Mutating a minibinder against a PadR-family domain

The starting design is a 65-residue helical minibinder that sits with its second and third helices against the target, the transcription regulator PadR N-terminal domain-containing protein from Erythrobacteraceae. Every structure and binding verdict here comes from computation rather than experiment.

Target sequence: MPSPLTHHESHILAIIRKWQPVTAYFVRKAIPRSLATTFSDSPGSIYPAIERLKKRELIDTEPGPENARKSELLSCTAQGEEAAQTWITTIVHSDLLPEDPWRTRVLLSEGLTLHDRRLWLLAMRSAVAVELDRILARIEIATDRFELDALENARLTSDARTIWIDRLIARTLTDEPNQNPDKP

Starting design: MSEEVEERIEEVAAEFKAKRASGDDDDDDDDGLSLLERALDPMFDMYDEHGDPDIIRAFQRLLFS

The two are predicted to dock like this:
């Protein structure tokens, strides 16, 4: 009868389950730290999701230590615990090939001059190297096994992007100006 | 977790408790954050610096219970 939870709502529920008891502000700060770039941490996104989780009896509330404003503490109900675990362990089709905006941009990049393509690819290569350094630095300090497991995925993904971009750059070095521009 | 990190956690929590006990209207600051919410910012900064979830747990124990 009720509609299924969105990934965003389920992600919020799983954050609450992990760290409970927490405030909504804690959730807002935790979202950007979950190694995901697609989930909004804005008040206009998070507070409606929390209200829906309350309405569906997946989380409970208690007054916080100040008892005044915005100090309400959130915790999972038994149903909330189960729903978070189900979301974590469920494999859906959209998980199988995660979105990569650079993959989409490469697909649609016909028409760039060779010069502009090389500049763009070199900029992407530099950006990936910076991000890989950030990931490696985080791995060096992290102590939580689950965080280290997630960071390993991020590191391997960055390695794969590096290899991919290097291959694209190499292709621009073997292509000469007199190539047939009409070939798809 | 190091003694230095534990001392810093205790300093931040003590500052929060002292401000709460004074009864000022500090939780109506210009950015709308409560005193409790302001304590969470240094908590996350320390978590970012040290990579240790026990920092978060220590803050929760001192601030929420």
């Amino acid at each position: 009868m009720p509609s299924p939870l969105t990934h965003h709502e389920s992600h919020i529920l799983a954050i609450i389950r992990k760290w409970q008891p927490v405030t909504a502000y804690f959730v807002r700060k935790a979202i950007p730290r979950s190694l995901a770039t697609t989930f909004s941490d804005s008040p206009g996104s998070i507070y409606p999701a929390i209200e829906r989780l309350k309405k569906r009896e997946l989380i409970d509330t208690e007054p916080g230590p100040e008892n005044a404003r915005k100090s309400e503490l959130l915790s999972c109900t038994a149903q909330g615990e189960e729903a978070a675990q189900t979301w974590i362990t469920t494999i859906v089709h959209s998980d199988l090939l995660p979105e990569d905006p650079w993959r989409t941009r490469v697909l649609l990049s016909e028409g760039l001059t060779l010069h502009d393509r090389r500049l763009w690819l070199l900029a992407m290569r530099s950006a990936v190297a910076v991000e890989l350094d950030r990931i490696l630095a985080r791995i060096e300090i992290a102590t939580d096994r689950f965080e280290l497991d997630a960071l390993e995925n991020a590191r391997l993904t960055s390695d794969a992007r590096t290899i991919w971009i290097d291959r694209l750059i190499a292709r621009t070095l073997t292509d000469e100006p007199n190539q047939n521009p009409d070939k798809p | 977790m190091s003694e230095e990190v534990e001392e810093r956690i205790e300093e931040v929590a003590a500052e929060f408790k002292a401000k709460r006990a004074s009864g000022d209207d500090d939780d109506d600051d210009d950015d709308g954050l409560s005193l409790l919410e302001r304590a969470l910012d240094p908590m996350f900064d320390m978590y970012d610096e040290h990579g240790d979830p026990d920092i978060i747990r220590a803050f929760q124990r001192l601030l929420f219970s």

The binder's second helix runs past the target's Tyr25, Phe26, Lys29 and Arg33, while its third lies along the target's Trp19 and Pro21. The loop between them meets the target's Thr143, and the first helix reaches the target's Glu66. Each variant is made from, and compared with, the parent, meaning the best design so far. All mutations are in the binder.

1. Problem: Choose one label for the predicted effect of Phe44→Ser: beneficial, detrimental or neutral. Solution: Strongly detrimental. In the parent, this second-helix ring rests against the target's Phe26, Lys29, Ala30 and Arg33. With serine, no reliable binding pose emerges, probably because a small polar side chain cannot cover that surface.

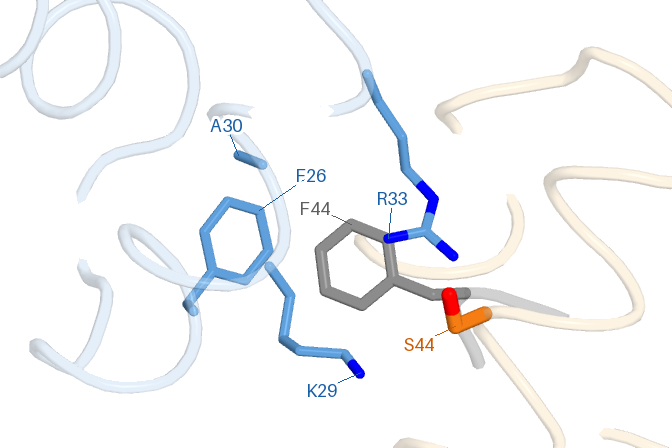
Phe44→Ser laid onto the parent's pose, with the old side chain gray, the new one orange and the target's Phe26, Lys29, Ala30 and Arg33 blue. Each close-up shows one of several predicted models, with close polar atoms joined by dashes; the text counts only contacts that most of the models share.

2. Problem: Is the Phe44→Tyr variant predicted to gain or lose affinity? Solution: It loses a great deal of predicted affinity. Tyrosine keeps the ring, yet this variant also cannot be placed with confidence. The site may lack room or a hydrogen-bond partner for the added hydroxyl.

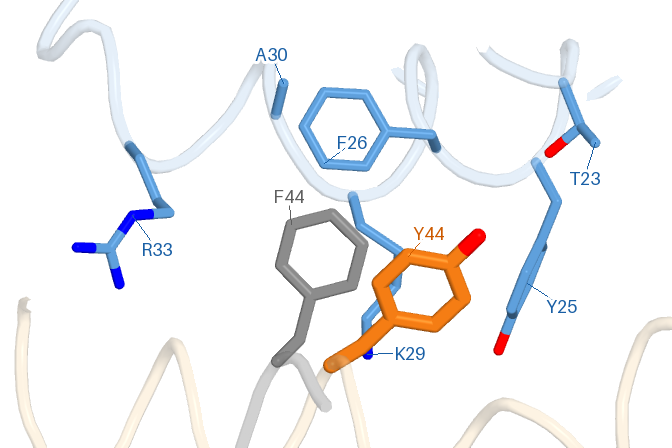
Phe44→Tyr near the target's Phe26, Lys29, Ala30 and Arg33.

3. Problem: True or false: Asp28→Tyr + Phe44→Leu + Phe64→Ile is expected to outperform the parent. Solution: False, it is expected to underperform. Leu44 still meets the target's Lys29 and Arg33 but misses Phe26 and Ala30. In the third helix, Ile64 only grazes the target's Pro21 and Leu73, and the loop's Tyr28 only brushes the target's Asn67. The binder's Asp41 also loses its salt bridge to the target's Lys29. Reduced aromatic packing is a plausible cause, though no mutation is isolated.

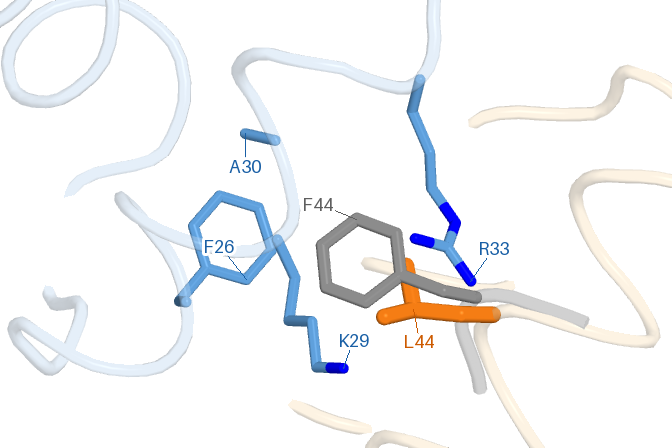
Phe44→Leu beside the target's Phe26, Lys29, Ala30 and Arg33.

4. Problem: Does Asp41→Ile + Asp52→Leu + Gln60→Gly make a better or a worse predicted binder? Solution: A far worse one, with no dependable pose. The parent's Asp41 bonds to the target's Tyr25 and Lys29, and its Gln60 hydrogen-bonds to the target's backbone at Trp19 and Pro21; its Asp52 hardly reaches the target. Neither isoleucine nor glycine can supply those side-chain bonds, and glycine may also loosen the helix.

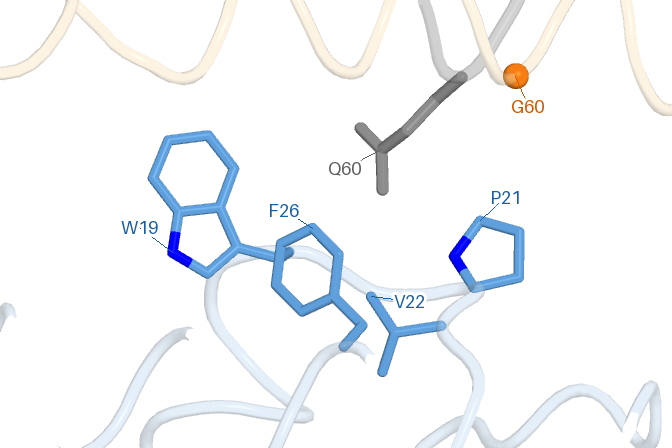
Gln60→Gly laid onto the parent's pose, near the target's Trp19, Pro21, Val22 and Phe26.

5. Problem: Label the predicted effect of Glu10→Arg + Asp26→Gly + Leu40→Glu: beneficial, detrimental or neutral. Solution: Beneficial. In the second helix, Leu40 packed against the target's Tyr25 and Phe26. Glu40 keeps the Phe26 contact and adds hydrogen bonds to the target's Thr23 and the backbone of Phe26, where a carboxylate may suit the start of a target helix. Binder positions 10 and 26 make no lasting contact before or after, but could still contribute. All three mutations are carried into the new parent.

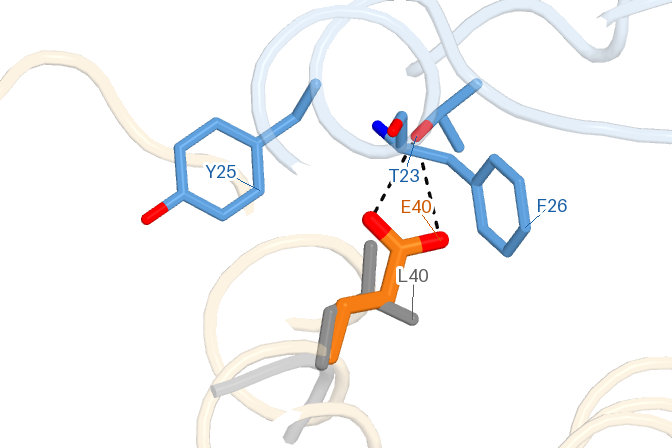
Leu40→Glu beside the target's Thr23, Tyr25 and Phe26.

6. Problem: Tell me whether Asp27→Glu is predicted to gain or lose affinity. Solution: Neither; predicted affinity is about the same. This loop position keeps its charge and holds no steady target contact with either side chain. The parent retains Asp27.

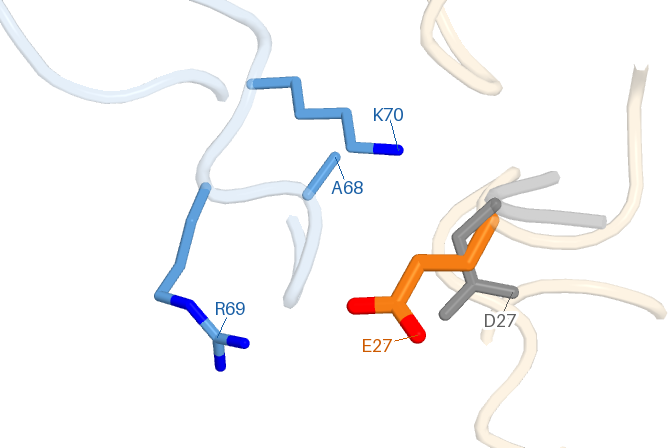
Asp27→Glu near the target's Ala68, Arg69 and Lys70.

7. Problem: True or false: Arg20→Ile + Arg57→Asp + Gln60→Phe is predicted to beat the parent. Solution: False, it is predicted to fall far behind. Ile20, in the first helix, gains packing against the target's Pro65 and Glu66, and Phe60 finds the target's Phe26. However, the parent's Arg57 and Gln60 hydrogen-bonded to the target's backbone at Lys18, Trp19 and Pro21, and those bonds disappear. The extra nonpolar contact appears to be poor compensation.

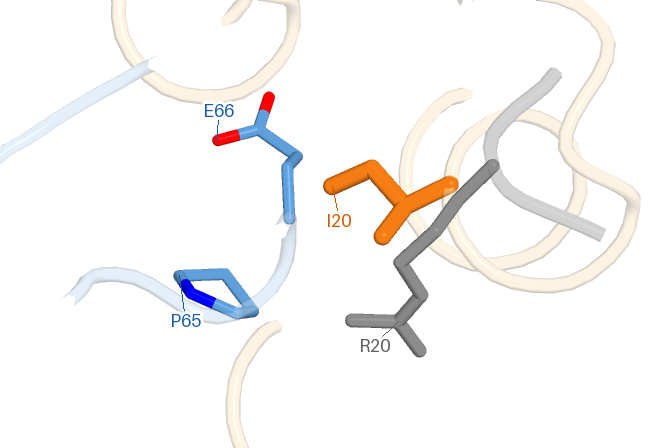
Arg20→Ile beside the target's Pro65 and Glu66.

8. Problem: Could you assess whether Leu36→Glu gives a better or a worse binder in the model? Solution: A much worse predicted binder. Leu36, early in the second helix, packs against the target's Thr23 and Pro65 while its backbone hydrogen-bonds to the target's Glu66. Glutamate only skims the target's Pro65, Ala68 and Ser71. A negative charge probably sits badly in a nonpolar niche beside an acidic residue.

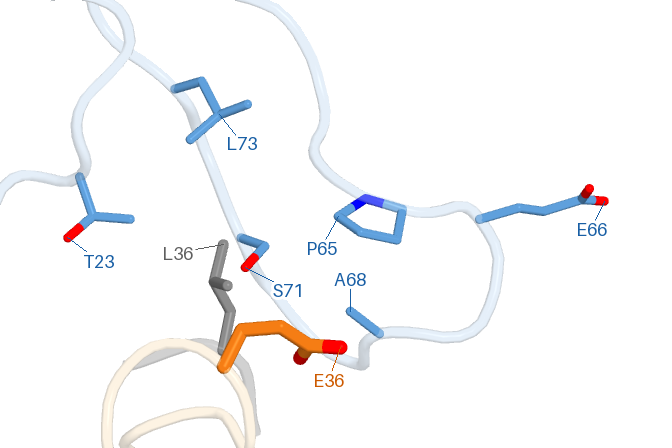
Leu36→Glu among the target's Thr23, Pro65, Glu66, Ala68, Ser71 and Leu73.

9. Problem: Is Phe44→Val + Gln60→Phe + Phe64→Met expected to be beneficial, detrimental or neutral? Solution: Highly detrimental, with no trustworthy pose. The variant replaces the rings that meet the target's Phe26 and Pro21, along with the glutamine that bonds to the target's backbone. Any of these could be responsible.

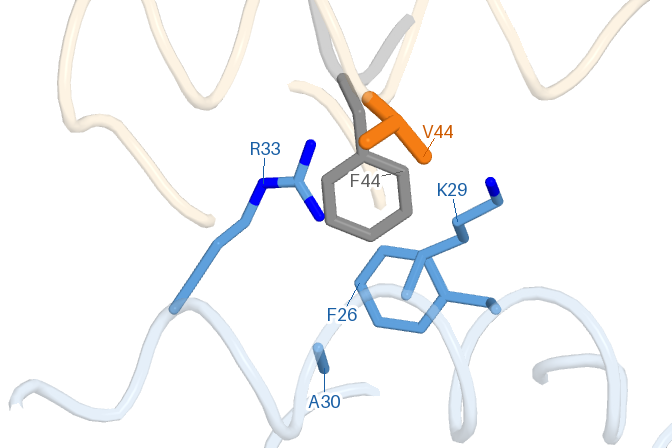
Phe44→Val near the target's Phe26, Lys29, Ala30 and Arg33.

10. Problem: Does Met46→Leu gain or lose predicted affinity? Solution: It gains predicted affinity. Neither side chain at this second-helix position steadily touches the target. Elsewhere, the binder's Ser34 and Leu36 pick up the target's Ser71, while contacts with the target's Ala30 and Glu147 lapse. These shifts do not clearly explain the gain; leucine may settle the binder's own fold. Leu46 is carried into the new parent.

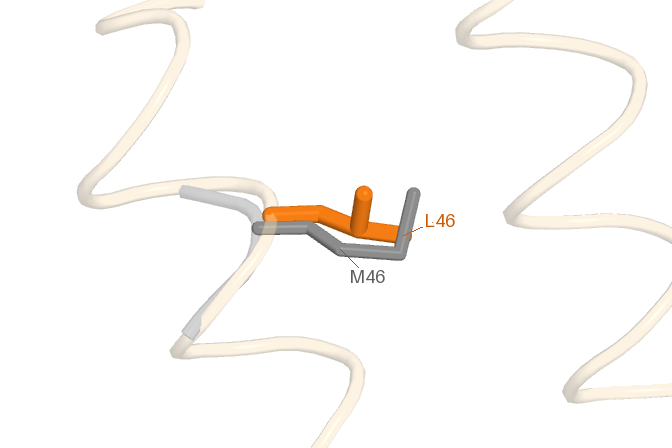
Met46→Leu, with no target residue close enough to draw.

11. Problem: True or false: Asp27→Leu should outperform the parent in predicted binding. Solution: False, it should underperform. In the current parent, Asp27 forms a salt bridge with the target's Arg69. Leucine instead leans against the target's Arg69 and Lys70, a basic pair that probably prefers an acidic neighbor.

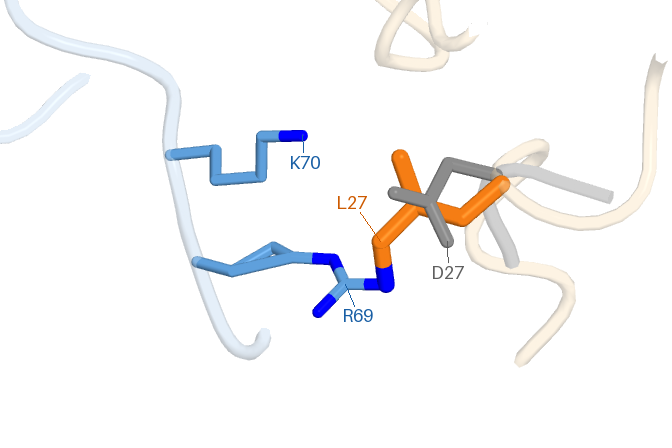
Asp27→Leu beside the target's Arg69 and Lys70.

12. Problem: Would Phe44→Met + Asp52→Asn + Arg57→Ile be modelled as a better or a worse binder? Solution: A far worse one. Met44 keeps the target's Phe26 and Lys29 but loses Arg33. Ile57 gives up arginine's packing on the target's Trp19 and its bond to the target's Lys18 backbone. Asn52, like the aspartate, scarcely reaches the target's Thr143. Positions 44 and 57 are the likelier causes, but cannot be separated.

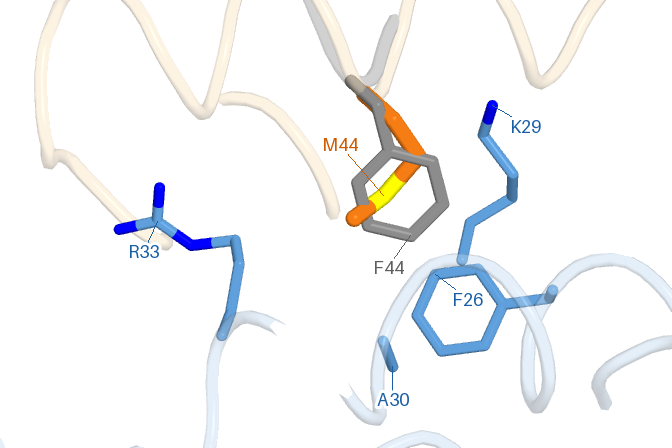
Phe44→Met beside the target's Phe26, Lys29, Ala30 and Arg33.

13. Problem: Pick a label for the predicted effect of Ser34→Gln: beneficial, detrimental or neutral. Solution: Strongly detrimental. Ser34, in the loop before the second helix, hydrogen-bonds to the target's Glu66 and nestles against Ser71. Glutamine trades both for contact with the target's Arg69, and the binder's Arg20 lets go of the target's Asn67. The longer side chain may disturb how the two loops fit.

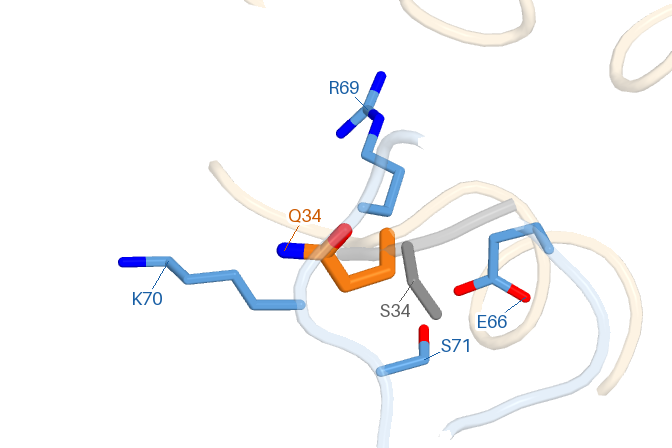
Ser34→Gln among the target's Glu66, Arg69, Lys70 and Ser71.

14. Problem: Tell me whether Leu33→Val is expected to gain or lose affinity. Solution: It is expected to lose affinity. Leu33 extends from the loop onto the target's Tyr25, whereas valine makes no lasting contact. Valine is also nonpolar, so the likely difficulty is its shorter reach.

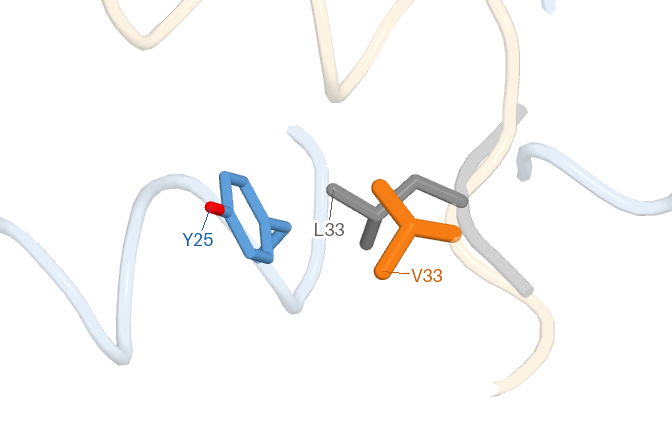
Leu33→Val near the target's Tyr25.

15. Problem: True or false: Asp27→Glu, made in the present parent, is predicted to outperform it. Solution: False, the two are predicted to roughly tie. Glutamate touches the target's Arg69 without forming aspartate's salt bridge. Taken with the leucine variant, this suggests that negative charge matters more here than that particular bond. Asp27 stays.

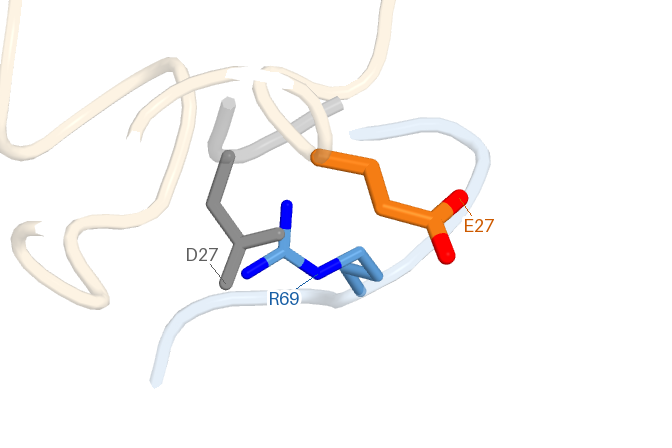
Asp27→Glu beside the target's Arg69.

16. Problem: Could you judge whether Ile56→Leu yields a better or a worse predicted binder? Solution: A worse one. Ile56, in the third helix, spans the target's Trp19 and Phe26, while leucine contacts only Trp19. The two side chains are isomers, so the position of the branch seems to matter.

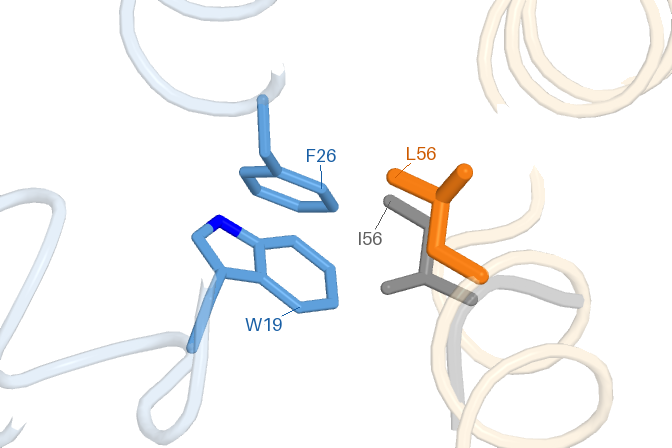
Ile56→Leu beside the target's Trp19 and Phe26.

17. Problem: Which label fits the prediction for His50→Val: beneficial, detrimental or neutral? Solution: Detrimental, by a wide margin. Both side chains only brush the target's Ile141, so local contacts do not explain it, although distant contacts with the target's Asn67 and Ser71 are lost. Valine branches close to the backbone and may distort the end of the second helix.

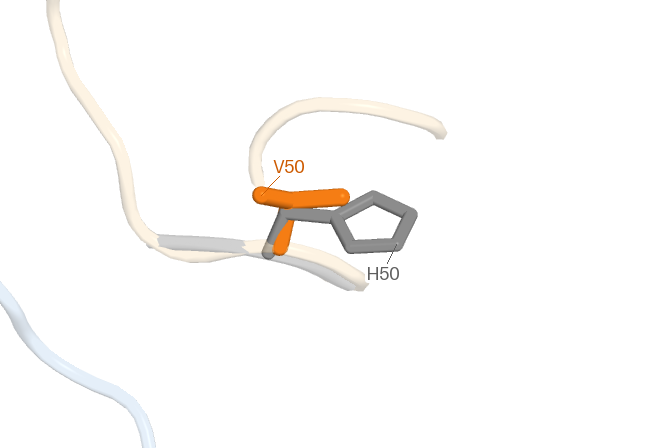
His50→Val, with no target residue near enough to show.

18. Problem: Is Arg20→Lys + Glu49→Gln + Leu63→Ile predicted to gain or lose affinity? Solution: It loses predicted affinity. Lys20 preserves arginine's hydrogen bonds to the target's Pro65 and Asn67 but no longer packs against Glu66. Binder positions 49 and 63 remain at the fringe of the interface. The binder's Glu40 also loses its bond to the target's Phe26 backbone. These changes may add up, but no single mutation can be blamed.

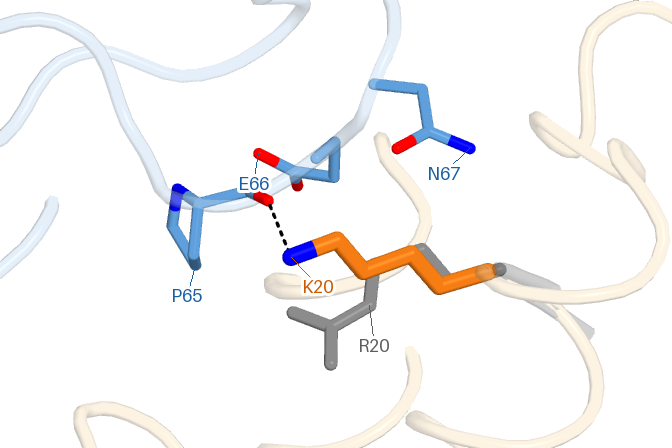
Arg20→Lys beside the target's Pro65, Glu66 and Asn67.

The best design overall is variant 10, which carries Glu10→Arg + Asp26→Gly + Leu40→Glu + Met46→Leu. It is predicted to bind far better than the starting design, with a confidently modelled interface.

Final design: MSEEVEERIREVAAEFKAKRASGDDGDDDDDGLSLLERAEDPMFDLYDEHGDPDIIRAFQRLLFS

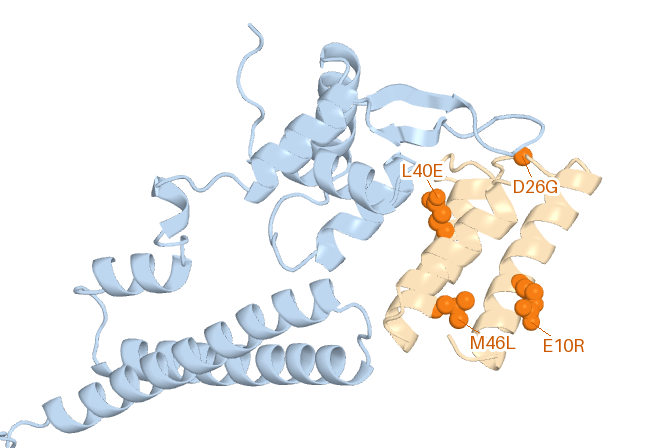
The whole final complex, with the target pale blue, the binder pale orange and the side chains that differ from the start as orange spheres.

Against this target, the predictions favor closely fitted nonpolar side chains: Phe44 over the target's Phe26, Lys29 and Arg33; Ile56 across the target's Trp19 and Phe26; Leu36 against the target's Thr23 and Pro65; and Leu33 on the target's Tyr25. Even conservative replacements such as Tyr44, Leu56 and Val33 lower predicted binding.

Around this core, the predictions favor a small hydrogen-bonding Ser34 and an acidic residue at binder position 27, near the target's Arg69. Evidence from combined mutations also supports acidic Glu40 and Asp41, the backbone-bonding Arg57 and Gln60, aromatic Phe64 and, more tentatively, Arg20. Leu46 and His50 are preferred despite little direct contact.

The predictions argue against putting a negative charge at binder position 36, enlarging Ser34, placing valine at position 50, or trading the polar contacts with the target's backbone for nonpolar bulk.